Researcher: Which surface does the binder cover? The target is a glutaredoxin family protein from Trinickia, possibly a single domain of it, and the binder is a nanobody.

Target: MDASRAPRLTLYGRAWCHLCDDMRAELEPLLAEFGAQVTLVDVDTDPVLEALYNELVPVLVCEGVELCHYRLDAARVRAALAIRAARI

Starting nanobody: QVQLQESGGGSVQAGGSLKLSCAASGRTSSNLEWGWFRQAPGQDREFVATISVGGSTDYADSVKGRFTISRDNAKNTGYLQMNSLKPEDTAVYYCAARFTRYGSSYNGKPYWGQGTQVTVSS

Structure prediction before any mutation:
């Protein structure tokens, strides 16, 4: 399996964010199940990202498509990861 | 808009004490929740302590019983009393503050200070 084609997610969040910490913790077992990676992005480091996501964080995105925000939607995340894994 | 400035950092030997202060200026109120965080070289920023608007406190396990967070609403200032300091407490300490709204405001944007160095030598 080519590691460069592993499913990749982006989690938009911020420091000192309880909801963000909760989503990260709940996401970890799903990442492990699919061999997937997540990139953590602090929205407060970029005015464009802050304008987009400030009140929505945490926001989990895959290939430009929002999967969920505030709380993890495990079913939607699992479905998205399964689709990407099948394309390998 | 709130600006935060830490003070009280410095060098101390293990077993010593320091008291950090965090002065808030700008648009402030008694509705601030205060937090203290720290970051050692090569590590992620770590939670240390928080005090809610209502006065409830929470601490990281590594500092419980040794550190005390407090605030003075009249001075718009947060404090961190650090006792029984250990070499592993060495870090840059950041204060944070945010306005607390009802309910699920746990994702609100905090204001951060610039950080103050604390060094604990053995």
């Amino acid at each position: 399996m080519d590691a460069s084609r592993a499913p990749r997610l982006t989690l938009y969040g911020r420091a000192w964010c309880h909801l963000c910490d909760d989503m990260r913790a709940e996401l970890e077992p799903l990442l492990a199940e699919f061999g997937a990676q997540v990139t953590l992005v602090d929205v407060d480091t970029d005015p464009v990202l802050e304008a987009l996501y400030n009140e929505l964080v945490p926001v989990l995105v895959c290939e430009g498509v929002e999967l969920c925000h505030y709380r993890l939607d495990a079913a939607r995340v699992r479905a998205a990861l399964a689709i990407r894994a099948a394309r390998i | 808009q709130v600006q935060l400035q830490e003070s009280g950092g410095g060098s101390v030997q293990a077993g010593g004490s320091l008291k950090l202060s965090c002065a808030a200026s700008g648009r402030t109120s008694s509705n601030l929740e205060w937090g203290w965080f720290r970051q050692a070289p090569g590590q992620d920023r770590e939670f240390v302590a928080t005090i809610s608007v209502g006065g409830s406190t929470d601490y990281a396990d590594s500092v419980k019983g040794r550190f005390t967070i407090s605030r003075d609403n009249a001075k718009n200032t947060g404090y961190l009393q650090m006792n029984s300091l250990k070499p592993e407490d060495t870090a840059v300490y950041y204060c944070a503050a945010r306005f607390t709204r009802y309910g699920s405001s746990y994702n609100g944007k905090p204001y951060w200070g610039q950080g103050t160095q604390v060094t604990v030598s053995s």

Modeller: It covers the target's loop from R14 to C17, the adjoining helix residues H18 and L19, and a neighbouring patch with D44, E50, E55 and V57. The binder's E33, F37, A96, R98 and P110 surround the target's W16, and CDR3 supplies most other contacts. Numbering is sequential along each chain, with no antibody scheme. Every structure and outcome here is a computed prediction, untested by experiment.

Researcher: Take the binder edits A96Q, R98S, Y106T and G108Q. A96 and R98 lie against the target's W16, R98 and Y106 hydrogen-bond to the backbone of its W16 and H18 respectively, and G108 grazes its R14.

Modeller: The set is predicted to be harmful, so the starting design remains the current lead. The candidate has no reliable placement. Shortening R98 may strip support from the tryptophan, but no edit can be singled out.

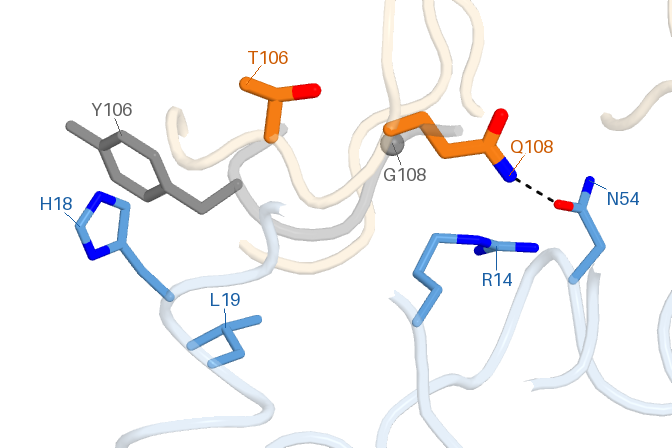
G108Q and Y106T near the target's R14, H18, L19 and N54, with old side chains gray, new ones orange and target residues blue. Each close-up shows one of several predicted models, with close polar atoms joined by dashes; the discussion ignores those that don't recur across predictions.

Researcher: What about S105P and N107S in CDR3? S105 has no steady contact. N107 lies against the target's L19 and V57 and hydrogen-bonds with its R14, E55 and V57.

Modeller: This pair is predicted to be very helpful and is carried into the current lead. P105 meets the target's Y70, while S107 keeps the backbone bond to R14 and touches C17. The binder's Y106 now rests on the target's N54, E55 and Y70, though its K109 loses close contact with E50. Proline may stiffen the loop and the smaller serine may let it settle, but their shares are unknown.

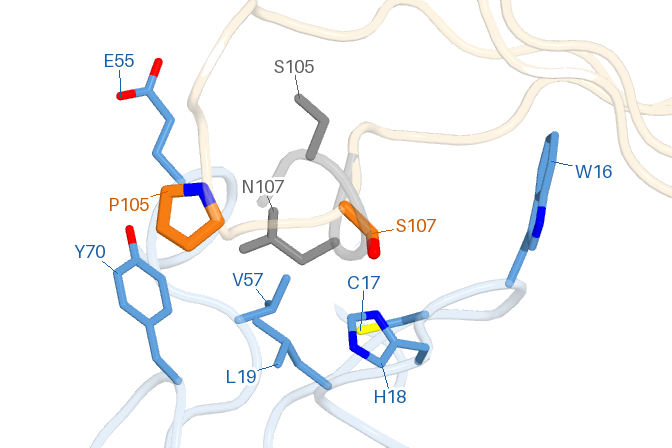
N107S and S105P among the target's C17, L19, E55, V57 and Y70.

Researcher: And E33D, D58H, R101K and Y102R? E33 touches the target's W16, R101 forms a salt bridge with its E55, and the other two have no lasting contact.

Modeller: Together they are predicted to be helpful, and all join the current lead. D33 still touches W16, while H58, K101 and R102 make no steady contact. A gain despite a lost salt bridge is not explained by the contacts.

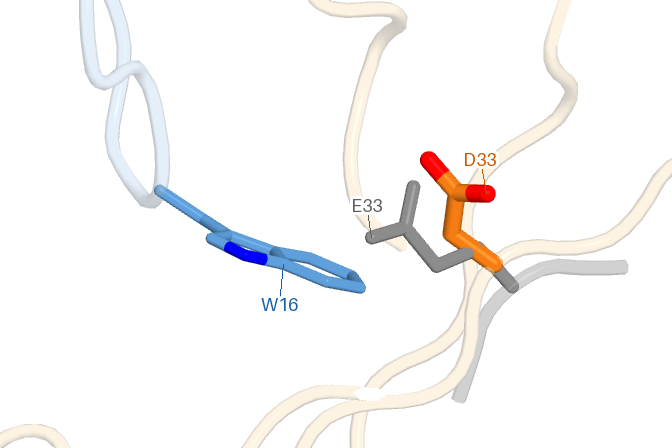
E33D beside the target's W16.

Researcher: How do R98F and P110G fare? R98 lies along the target's W16 and bonds to its backbone, and P110 now touches its A15.

Modeller: They are predicted to be very harmful, leaving no dependable pose. Phenylalanine cannot donate arginine's side-chain hydrogen bond, and glycine may loosen a loop that proline restrains.

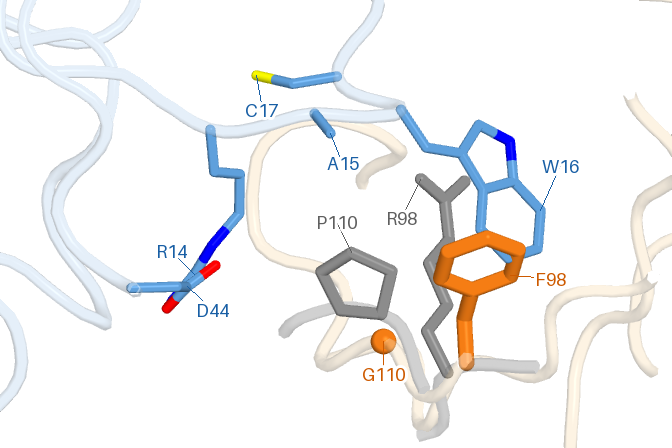
P110G and R98F, laid onto the lead's pose, near the target's R14, A15 and W16.

Researcher: Consider D33E, R98H, S107D and G108Y. D33 and R98 flank the target's W16, S107 meets its R14 and C17, and G108 brushes R14.

Modeller: The combination is predicted to be strongly harmful, and its position on the target is uncertain. Histidine lacks arginine's reach, and aspartate may bring charge into a tight spot. E33 appears in earlier posed designs, so it is a weaker suspect.

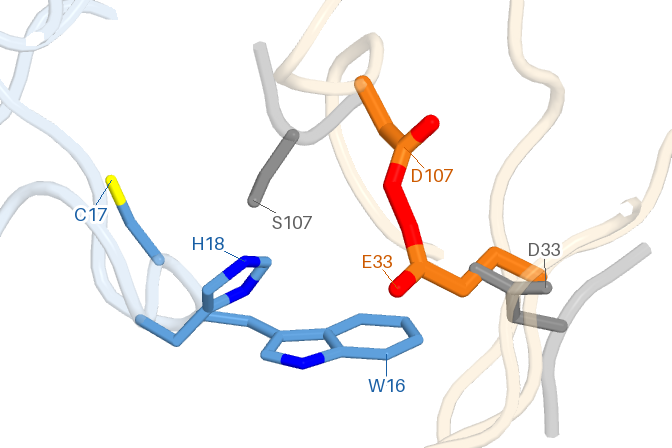
S107D and D33E near the target's W16, C17 and H18.

Researcher: What happens with Y106L and K109A? Y106 rests on the target's N54 and E55, while K109 touches its D44 and pairs with its E50.

Modeller: This candidate is predicted to be very harmful, with no trustworthy docking. It gives up both an aromatic ring and a positive charge facing acidic residues, and either loss could matter.

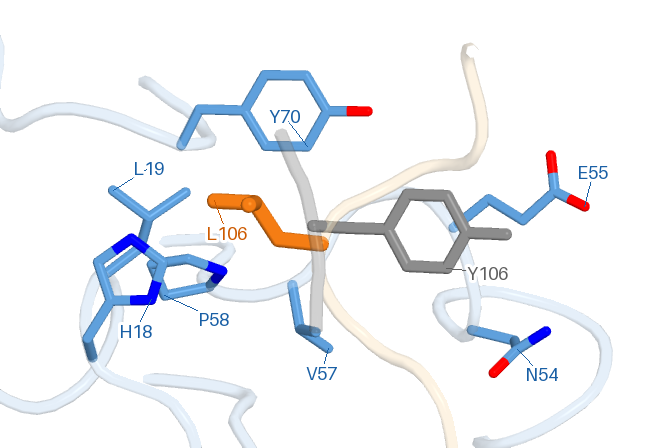
Y106L, laid onto the lead's pose, near the target's N54, E55, V57 and Y70.

Researcher: Suppose we take D33N, G35A, P105T and S107W. D33 touches the target's W16 and G35 skims it, P105 meets its Y70, and S107 its R14 and C17.

Modeller: Those edits are predicted to be highly harmful, and no convincing complex forms. Tryptophan is probably too large for serine's place, although losing the proline could also unsettle the loop.

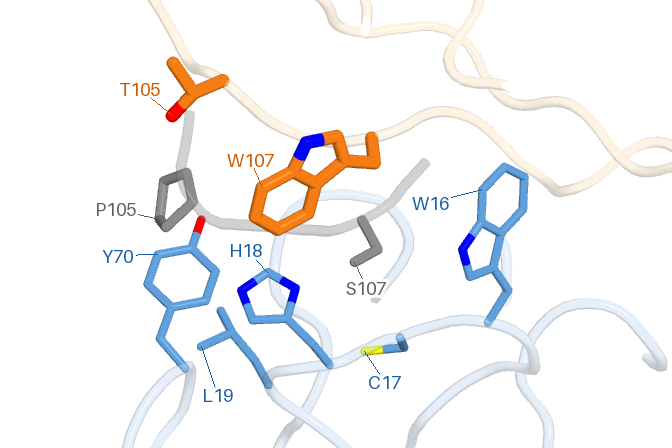
S107W and P105T, laid onto the lead's pose, near the target's C17, H18, L19 and Y70.

Researcher: And D33E, R98S, Y106R and G108L? D33 and R98 contact the target's W16, Y106 its N54 and E55, and G108 lightly its R14.

Modeller: As a group they are predicted to be very harmful. The binder finds no clear position. Arginine at 106 might seem suited to the target's E55, but any benefit is hidden in a candidate that also loses R98 and a flexible glycine.

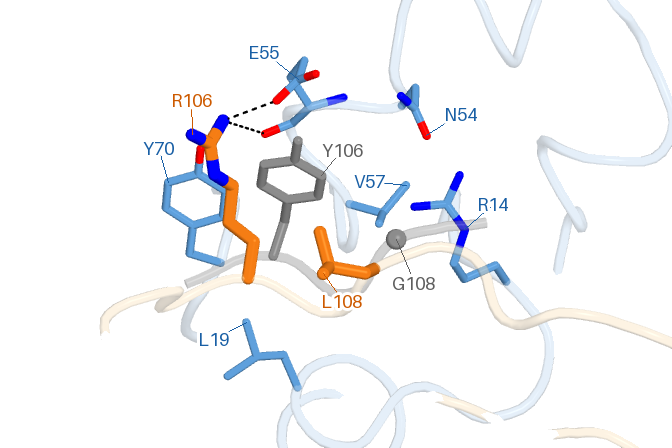
Y106R and G108L near the target's R14, N54, E55 and Y70.

Researcher: Where do W34Y, R98A, P105W and G108D lead? W34 grazes the target's W16, R98 bonds to its backbone, P105 touches its Y70, and G108 skims its R14.

Modeller: The result is predicted to be severely harmful, without a reliable pose. Alanine removes most of R98's side chain, and changing W34 could disturb the nanobody's own structure.

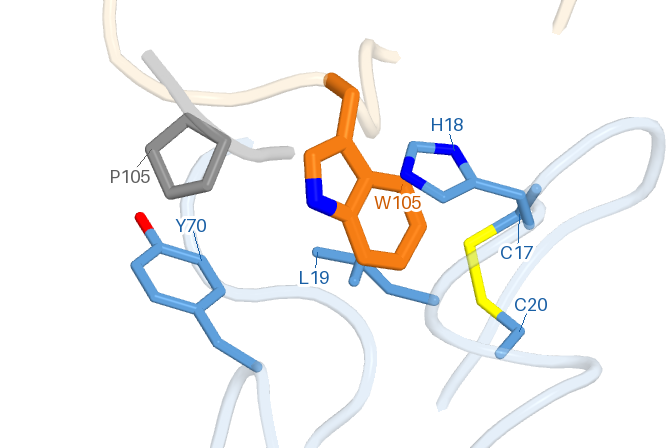
P105W, laid onto the lead's pose, near the target's H18, L19 and Y70.

Researcher: What of R98I, P105V, Y106S and S107T? In order, the old residues meet the target's W16, its Y70, its N54 and E55, and its R14 and C17.

Modeller: This CDR3 rewrite is predicted to be very harmful, and its placement is unresolved. Threonine resembles serine, but that small edit cannot be judged while the arginine, proline and tyrosine all disappear.

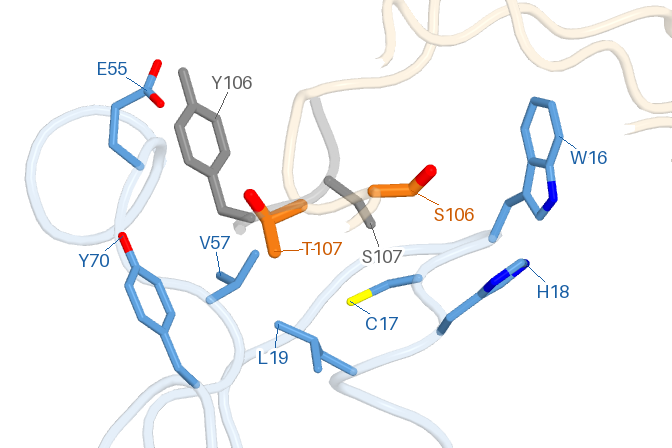
S107T and Y106S near the target's C17, L19, E55 and Y70.

Researcher: How about W34E, G35M, T50W and R98Y? The binder's W34, G35 and T50 all lightly touch the target's W16, while R98 contacts it closely.

Modeller: They are predicted to be strongly harmful, with no credible arrangement of the two chains. Methionine and tryptophan may crowd the space that receives W16, and tyrosine may not reproduce arginine's bond.

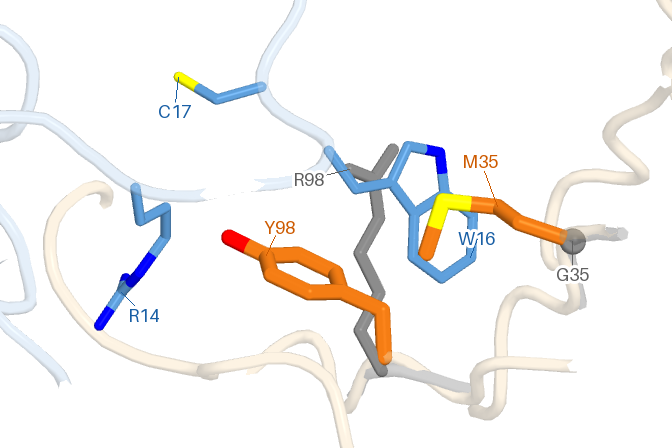
R98Y and G35M, laid onto the lead's pose, near the target's R14, W16 and C17.

Researcher: Then G35I with Y106K? G35 borders the target's W16, and Y106 lies against its N54 and E55.

Modeller: The pair is predicted to be very harmful, and the binder cannot be placed with confidence. Branched isoleucine may obstruct W16, while flexible lysine offers none of tyrosine's flat surface.

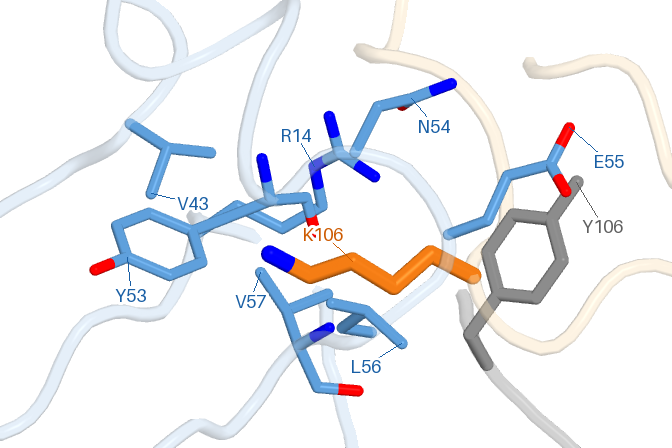
Y106K, laid onto the lead's pose, near the target's N54, E55 and V57.

Researcher: Take D33E, G35V, A96S and S107N. The first three positions border the target's W16, and S107 meets its R14 and C17.

Modeller: This set is predicted to be highly harmful, with no settled pose. E33 and N107 restore starting residues, which may suit the altered loop poorly. Valine's bulk or serine's polarity beside W16 could also contribute.

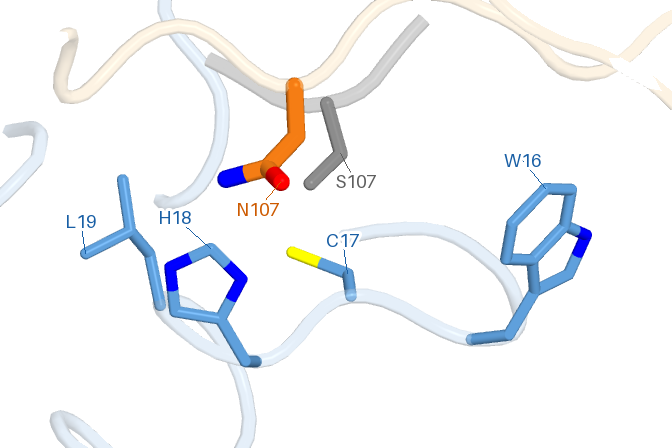
S107N near the target's W16, C17, H18 and L19.

Researcher: What about T50L and P105Y? The binder's T50 brushes the target's W16, and P105 sits against its Y70.

Modeller: The candidate is predicted to be harmful. L50 still only brushes W16, while Y105 reaches the target's L19 as well as Y70. The binder's K101 gains a salt bridge to E55, and its P110 touches W16. Added contacts thus need not improve a design. Proline's rigidity may matter more, though T50L could be responsible.

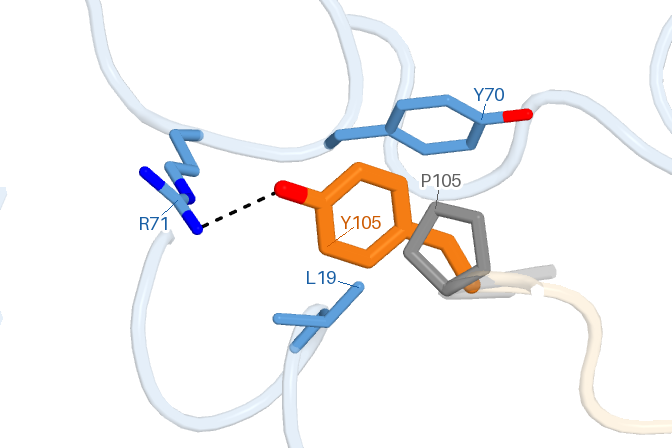
P105Y near the target's L19, Y70 and R71.

Researcher: And A97D with Y106H? A97 grazes the target's W16, and Y106 rests on its N54 and E55.

Modeller: These are predicted to be very harmful. D97 stays marginal to W16, H106 touches the target's E55 and Y70 but not N54, and the binder's P110 loses A15. The smaller ring may fit less well, or aspartate may disturb the base of CDR3.

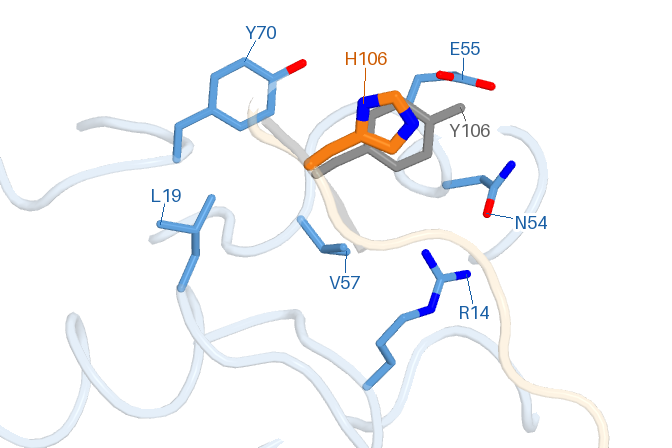
Y106H near the target's N54, E55, V57 and Y70.

Researcher: How do F99I and T100V do? Neither of these CDR3 residues has a steady target contact.

Modeller: They are predicted to be helpful and enter the current lead. Neither new residue makes a steady contact either, but the binder's K101 now forms a salt bridge with the target's E55. The branched side chains may shape the loop favorably, an indirect effect at most.

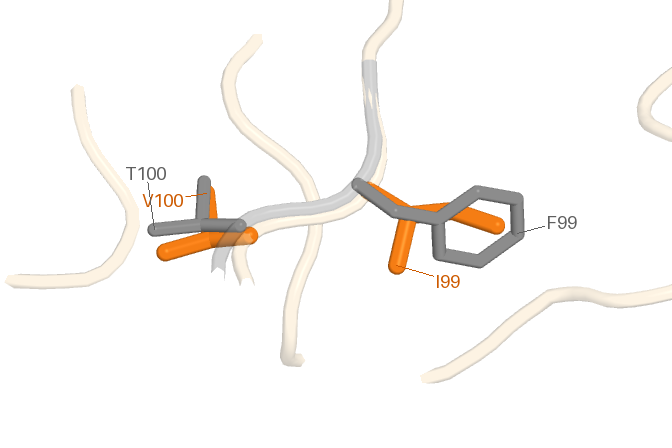
F99I and T100V, with no target residue close enough to be drawn.

Researcher: What about D33I and A96I? Both old residues lie against the target's W16.

Modeller: The double edit is predicted to be strongly harmful and yields no dependable complex. Hydrophobic side chains often suit tryptophan, but these may take up the room it needs.

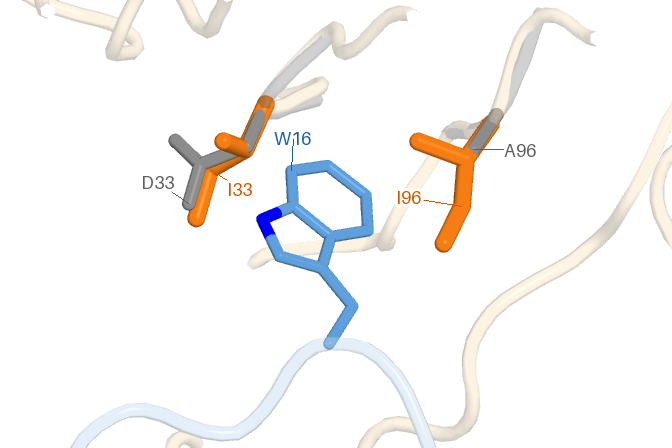
D33I and A96I, laid onto the lead's pose, beside the target's W16.

Researcher: And G35S, T50S, Y106F and S107A? G35 and T50 skim the target's W16, Y106 covers its N54, E55 and Y70, and S107 meets its R14 and C17.

Modeller: Together they are predicted to be very harmful. S35 presses against W16, S50 remains marginal, and A107 keeps serine's contacts. F106 retains only E55, and the binder's P110 loses A15. Tyrosine's hydroxyl may help seat the ring, or S35 may displace W16.

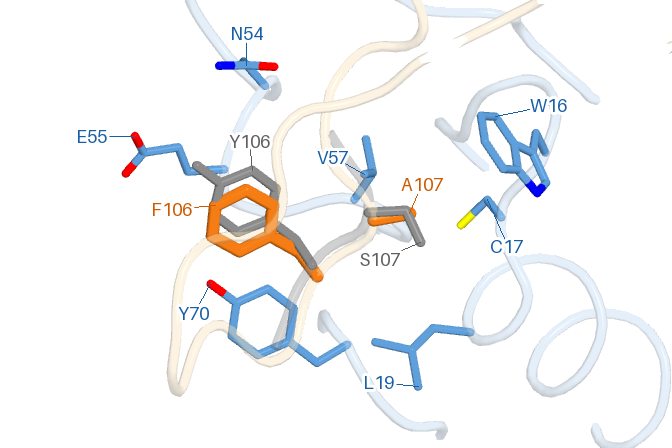
Y106F and S107A near the target's C17, N54, E55 and Y70.

Researcher: Which design comes out best?

Modeller: The one carrying E33D, D58H, F99I, T100V, R101K, Y102R, S105P and N107S. It is predicted to be far better than the start, with a moderately confident interface.

Best design: QVQLQESGGGSVQAGGSLKLSCAASGRTSSNLDWGWFRQAPGQDREFVATISVGGSTHYADSVKGRFTISRDNAKNTGYLQMNSLKPEDTAVYYCAARIVKRGSPYSGKPYWGQGTQVTVSS

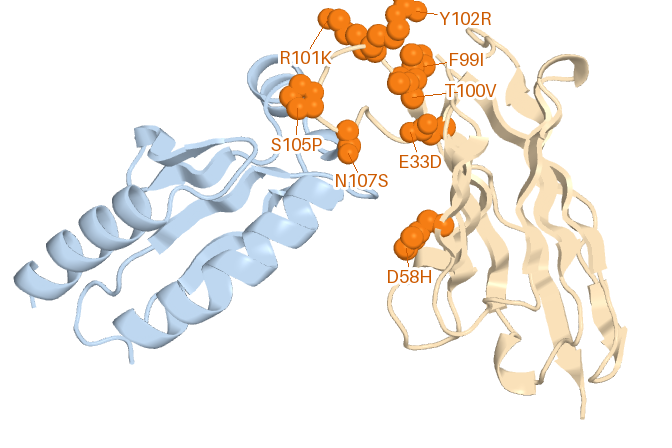
The whole final complex, with the target pale blue, the binder pale orange and side chains that differ from the start as orange spheres.

Researcher: So what does this target want from a binder?

Modeller: The predictions favor room for the target's W16, lined by the binder's D33, F37, small A96 and R98, whose long side chain also bonds to the target's backbone. In CDR3 they favor rigid P105 against the target's Y70, aromatic Y106 across its N54, E55 and Y70, small S107 by its R14 and C17, and P110 against its A15. The binder's K101 and K109 supply positive charge for the target's E55 and E50.

They disfavor replacing the binder's R98, Y106 or the glycines at 35 and 108, and adding bulk at 96 or 107. Because edits always come in groups, these are patterns rather than separately established requirements.